The target is a phage tail assembly protein from Bacteroides, or possibly one domain of it.

Target sequence: MNKVILYGKEYPNRVTMGAMIDFKRETGKDVNEIGADMELLTMFMFCCVRSACRADEVTFDLGFERFADGIDLSEFNRFQESMATGGEDGSKKKGQERKL

The starting binder is a helical minibinder of 69 residues: LFEFIRQMPVSSEATQILRAQYIIRLAALREEARQIRRSGGSESALEAVARRIDQTIREYEEEYRELTQ

Here is the predicted structure of the unmutated complex.
Amino acid sequence: MNKVILYGKEYPNRVTMGAMIDFKRETGKDVNEIGADMELLTMFMFCCVRSACRADEVTFDLGFERFADGIDLSEFNRFQESMATGGEDGSKKKGQERKL
Amino acid sequence: LFEFIRQMPVSSEATQILRAQYIIRLAALREEARQIRRSGGSESALEAVARRIDQTIREYEEEYRELTQ
């Protein structure tokens, strides 16, 4: 599932170039520099949802603290699971990753 | 790409955070590779991303081992 439900509303969640650019601008860090830092991990999730909403023309009016308040550890884990599957589990992880 | 992560148990908050950290890093690398392919990038550029992915996986396995010992 490549969506997250926060405060009764459904939002898309996916990695985009926009999310990675936003994260670099907001934190000064590349995604590969994230350690075990809950704030940075949550900030990246926020950037992913915000960027995906922008691309899908979904209204996203949550600030970072509101977004973070809506995510418990269970939702945090489900978010990463969605990223790990690429949103659709019907594929065989794409041919490019086979080579990689 | 991520099947190996699912097979490494996460029972503590620390291991759950570690897993999240590495899933995010690998998802970003996967997106970079996708963009290289879409732009008609070279096989060399794709191989560079593949090496970064392999290194990232090795880093996760090492950190996971250290955290669970």

The site is mostly helical. It includes the target's hydrophobic M38, L41, F44, F76 and M83, its polar N32, N77, Q80 and E81, and a loop at G35 and A36. All structures and binding changes here come from computation, and none is measured. Each design is compared with the baseline, the best design so far.

## Design 1

Is it correct to say that the R19Q, Q21F, R34K, I53D variant outperforms the starting binder?

Result: No, it is predicted to underperform badly, with no reliable pose. In the baseline, the binder's R19 forms a salt bridge with target E81, and Q21 hydrogen-bonds to the backbone of target I34 and A36. Glutamine lacks the charge for the first role, and phenylalanine lacks the polar groups for the second. Either might matter, but the four swaps cannot be separated.

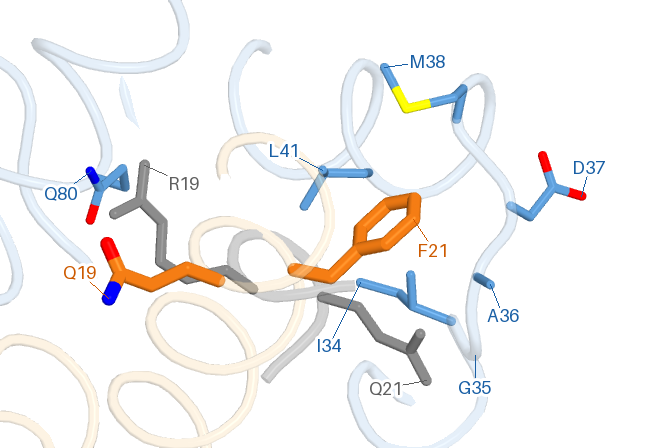
Q21F and R19Q near target I34, G35, A36 and Q80, with old side chains gray, new ones orange and target residues blue. Only one of the repeated predictions is pictured each time, with dashes for its possible hydrogen bonds; some don't hold up in repeat predictions, and the text doesn't count them.

## Design 2

Is the interaction likely to be reinforced by I23Y, R25E and A28E?

Result: No, it is likely to be severely undermined, and the model cannot place the binder with confidence. All three swaps lie on helix 2, where I23 rests on target Q80 and A84, R25 hydrogen-bonds to target N32, and A28 meets target V31. A bulky ring, a charge reversal and an acid beside a hydrophobic residue are all plausible causes.

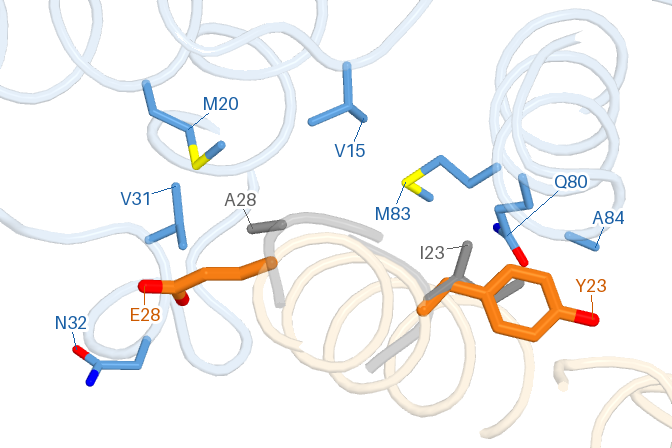
I23Y and A28E with target V31, N32, Q80 and A84.

## Design 3

Up, down or flat: predicted binding after L1M, A20L, Q21S and I23M?

Result: Up. The binder's L20 keeps alanine's contacts with target F76 and Q80 and also reaches L41. M23 adds target M83 to isoleucine's contacts, and M1 picks up target E88. The smaller S21 gives up glutamine's bonds and hydrogen-bonds to the backbone of target G35.

The pose shifts, with the binder's F2 gaining a backbone bond to target A84 and R19 moving from target E81 to Q80. Fuller hydrophobic packing may explain the gain, though no swap is isolated. This becomes the baseline.

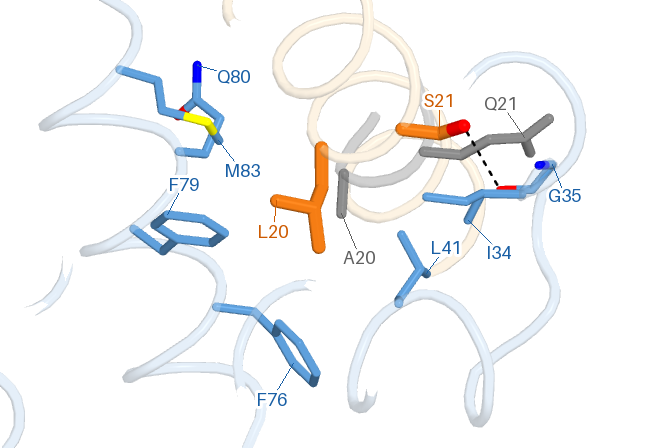
A20L and Q21S with target G35, L41, F76 and Q80.

## Design 4

Would Q16R and Q69N be expected to help or hurt the interaction?

Result: Hurt. The binder's Q16 hydrogen-bonds to target N77, whereas the longer arginine only grazes target L73 and Q80. F2 also loses its backbone bond to target A84. Position 69 has no lasting contact either way, so Q16R is the likelier cause.

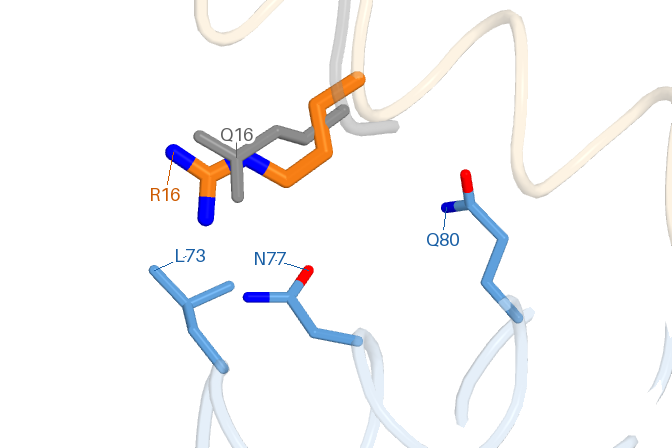
Q16R with target L73, N77 and Q80.

## Design 5

Estimate whether R6S, Q35K and S39N improve, impair or maintain binding.

Result: They likely improve it. On helix 1, S6 replaces arginine's salt bridge to target E81 and packing on A84 with a hydrogen bond to Q80. K35 touches target M17 less than glutamine did, and position 39 stays clear. The binder's I17 now reaches target L41, and R19 moves its hydrogen bond to target N77. A small residue at 6 may let the helices settle better. All three swaps enter the baseline.

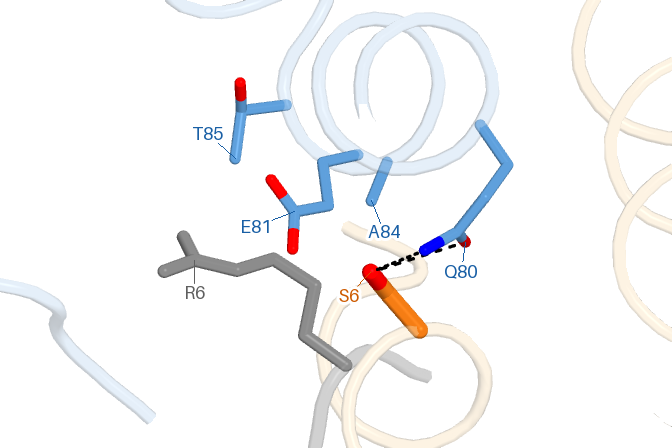
R6S with target Q80, E81 and A84.

## Design 6

Is the I17T, E66Q variant predicted to bind worse than the baseline?

Result: Yes, far worse. The binder's I17, on helix 2, lies against target A36, M38 and L41, but threonine keeps only A36. Position 66 makes no stable contact. The likely cause is a smaller, more polar side chain leaving this hydrophobic patch uncovered.

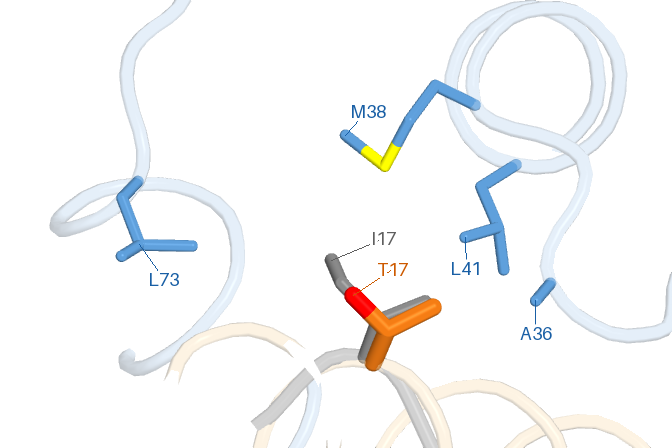
I17T with target A36, M38 and L41.

## Design 7

Does the E3M, I17Y, R25L, E31G variant outperform the baseline?

Result: No, it is predicted to fall far short, and no dependable pose emerges. Tyrosine may be too bulky for the space I17 fills, and leucine cannot make R25's side-chain hydrogen bond to target N32. Glycine strips away E31's packing on target M20 and may loosen the helix, while E3M alters a contact with target T85. No single swap can be blamed.

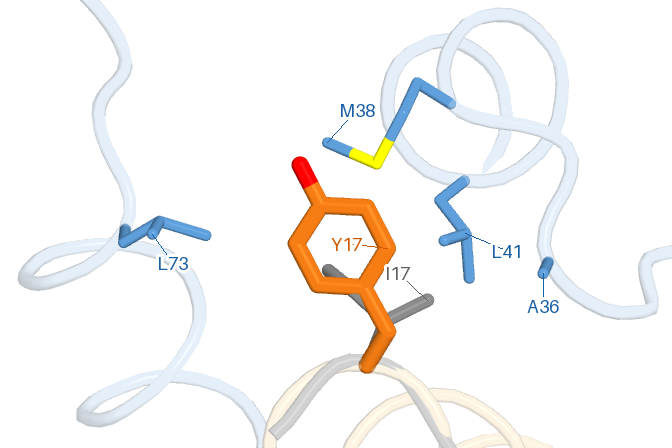
I17Y overlaid on the baseline's pose, with target A36, M38 and L41.

## Design 8

Are E3D, L20N, S21V and R52W likely to reinforce the interaction?

Result: No, they are likely to weaken it greatly, leaving the binder's placement uncertain. Asparagine brings a polar amide to where L20 meets target L41 and F76. Valine lacks the hydroxyl that suits S21 to the backbone of target G35. These seem likelier causes than the peripheral swaps at 3 and 52.

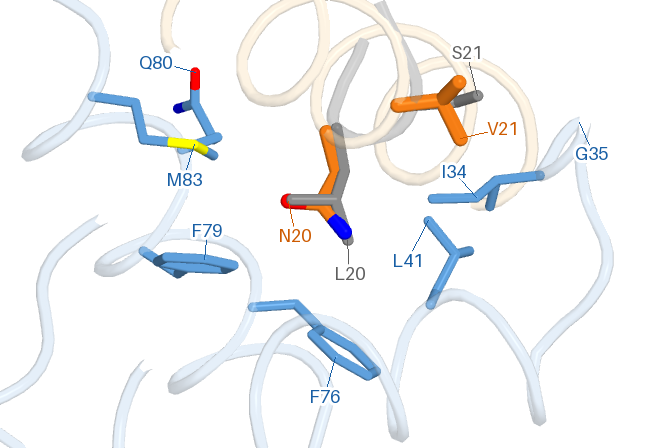
L20N and S21V overlaid on the baseline's pose, with target G35, L41 and F76.

## Design 9

Up, down or flat: predicted binding after E3D, I17L, L20P and R52W?

Result: Sharply down, without a trustworthy pose. Proline at 20 removes leucine's reach toward target L41 and F76, and probably disrupts helix 2. Leucine at 17 stays hydrophobic but branches differently from isoleucine, and its own effect cannot be judged in this company.

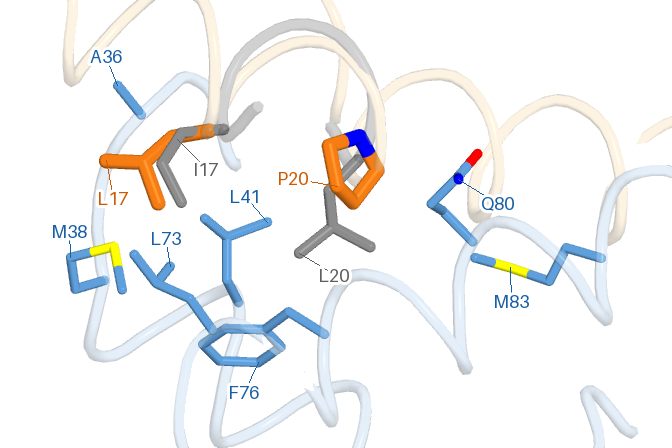
L20P and I17L overlaid on the baseline's pose, with target M38, L41 and F76.

## Design 10

Would I17T and A28L be expected to help or hurt?

Result: Hurt, and badly. The binder's T17 touches target A36, D37 and L41 but loses M38, while L28 meets target M20 just as alanine did. The pose shifts, and the binder's F2, E3 and S6 lose their contacts with target A84, T85 and Q80. New contacts around target N32 to G35 apparently do not compensate.

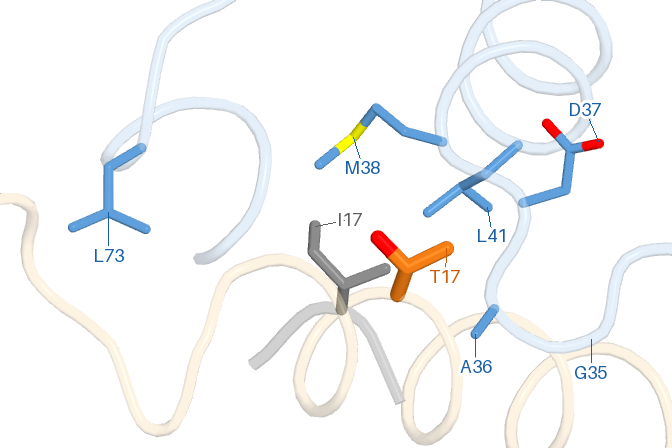
I17T with target A36, D37, M38 and L41.

## Design 11

Estimate whether E3Q, S6L and R30F improve, impair or maintain binding.

Result: They likely impair it severely. The binder's R30 hydrogen-bonds to the backbone of target M83, whereas phenylalanine makes no lasting contact. L6 trades serine's bond to target Q80 for packing on A84, and position 3 moves from target T85 to E88. I17 also loses target L41. The lost hydrogen bonds may be what costs most.

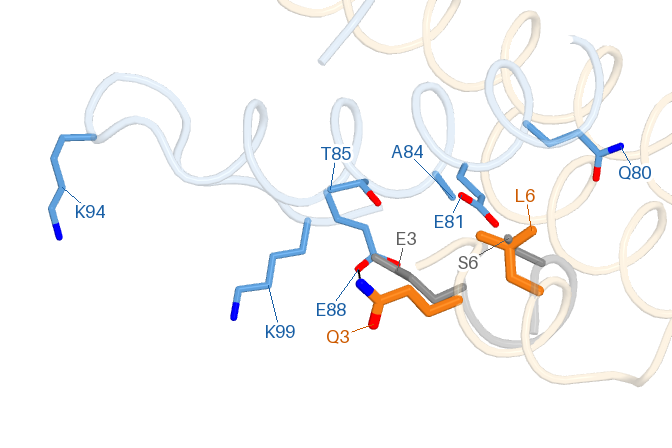
S6L and E3Q with target Q80, A84, T85 and E88.

## Design 12

Is the E3Q, L20Q variant predicted to bind worse than the baseline?

Result: Yes, much worse, and the model finds no convincing arrangement. Glutamine is near leucine in size, but its amide would be costly to bury against target L41 and F76. That fits design 8, although position 3 changes in both and may contribute.

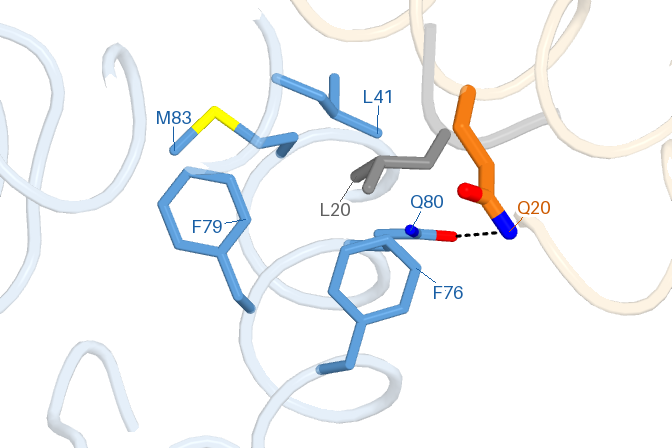
L20Q with target L41, F76 and Q80.

## Design 13

Is it correct that the S6E, I17V, R19Q, K35Q variant outperforms the baseline?

Result: No, it is predicted to do far worse. The binder's V17 keeps only target A36, and E6 loses serine's bond to target Q80. Q19 bonds to target Q80 instead of N77, and Q35 regains packing on target M17. The pose shifts, and the binder's F2, E3 and R30 lose contacts. Valine is nonpolar, so its reduced contact suggests that reach matters at 17 too.

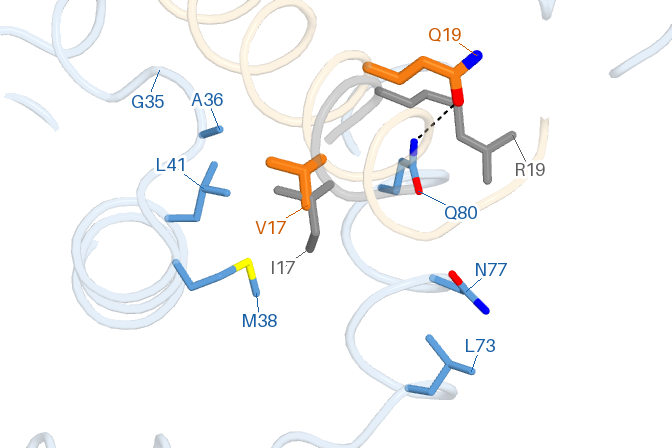
I17V and R19Q with target A36, M38, L41, N77 and Q80.

## Design 14

Is the interaction likely to be reinforced by S11N and K35A?

Result: Yes, likely reinforced. The binder's K35 only brushes target M17, alanine makes no stable contact, and loop position 11 stays clear of the target. Elsewhere, Q16 packs against target L73 and hydrogen-bonds to N77, while R19 loses its bond to N77. The swapped residues' own contacts do not explain the gain. This becomes the baseline.

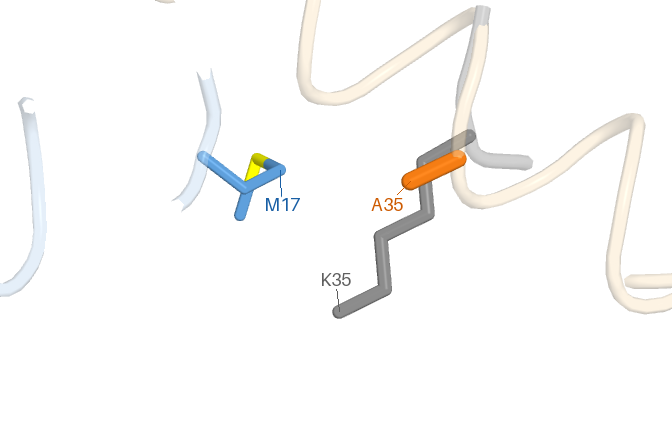
K35A with target M17.

## Design 15

Up, down or flat: predicted binding after F4Y and I17T?

Result: Far down. Position 4 has no lasting target contact, while T17 loses target M38 and L41. The binder's M1 and F2 also lose their backbone bonds to target A84, and E3 leaves target T85. A poorer fit at 17 may unsettle the binder's N-terminus as well.

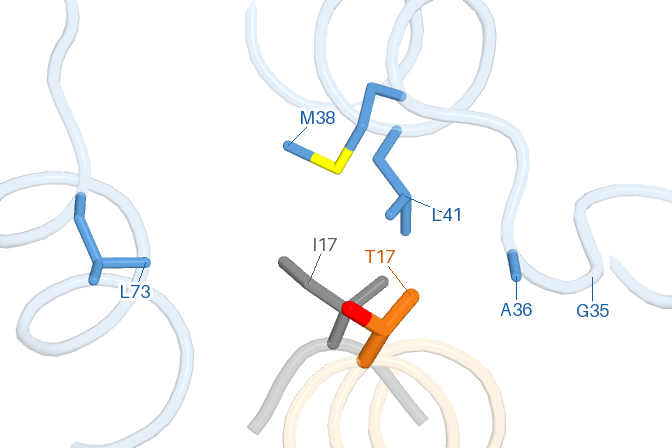
I17T with target A36, M38 and L41.

## Design 16

Would I17T, S44A and E61R be expected to help or hurt?

Result: Hurt considerably. Positions 44 and 61, on helix 3, stay clear of the target. T17 retains only target A36, and the same N-terminal contacts disappear. The binder's E31 gains packing on target T16 and M17, apparently too little to offset this.

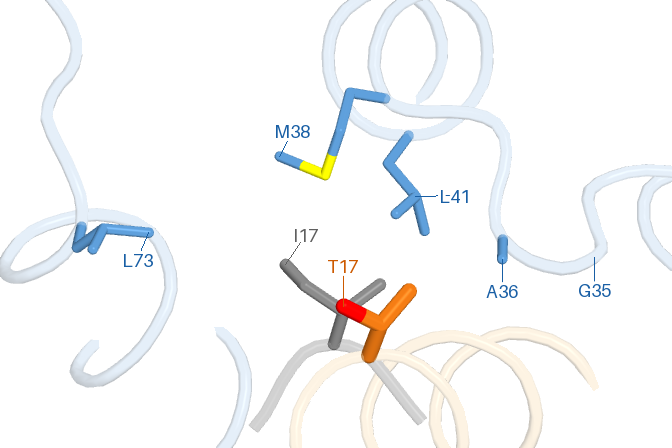
I17T beside target G35, A36, M38 and L41.

## Design 17

Estimate whether Q7S and I17T improve, impair or maintain binding.

Result: They likely impair it greatly. Position 7 makes no stable contact, T17 again loses target M38 and L41, and the N-terminal contacts go too. I17T is never tested alone, but large predicted losses with so many different partners point strongly to it.

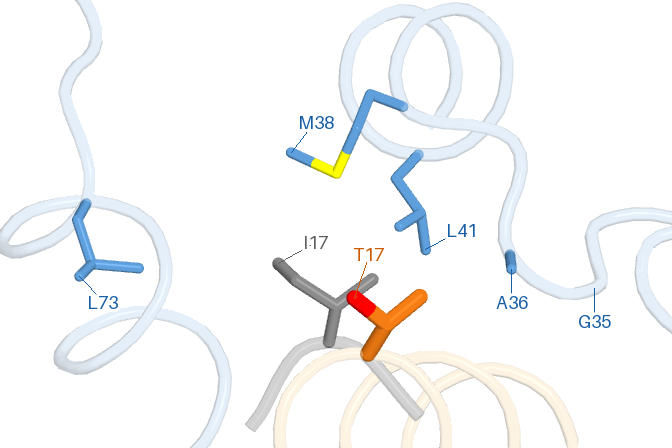
I17T near target A36, M38, L41 and L73.

## What this target wants

The best overall is design 14, with a confidently modelled interface and far better predicted binding than the start. It carries L1M, R6S, S11N, A20L, Q21S, I23M, Q35A and S39N.

Final sequence: MFEFISQMPVNSEATQILRLSYMIRLAALREEARAIRRNGGSESALEAVARRIDQTIREYEEEYRELTQ

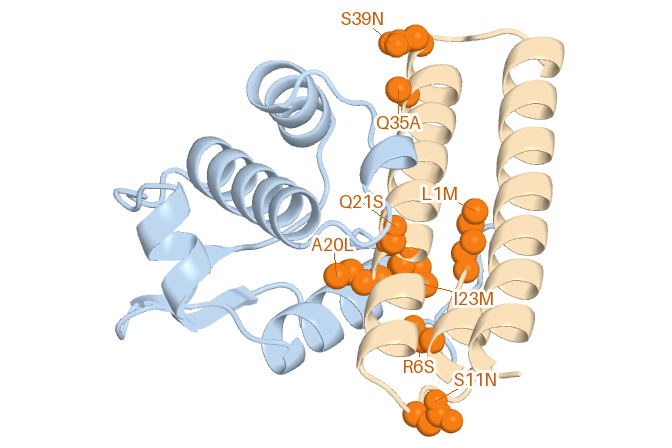
The final complex, with the target pale blue, the binder pale orange and side chains that differ from the start as orange spheres.

The predictions favor a hydrophobic face on the binder's helix 2. Isoleucine at 17 covers target A36, M38 and L41, leucine at 20 meets target L41 and F76, and methionine at 23 reaches target M83. The binder's I24, never varied, packs against target V31, I34, F44, F79 and M83.

Around that face, they favor hydrogen bonds: Q16 to target N77, S6 and R19 to target Q80, S21 to target G35, R25 to target N32, and R30 to target M83. The binder's N-terminal backbone bonds to target A84, and position 35 needs no large side chain.

They disfavor smaller or polar residues at 17, polar residues or proline at 20, arginine at 16, and swaps that remove the bordering hydrogen bonds. Because the swaps always come in groups, these preferences are inferences, best supported at 17 and 20.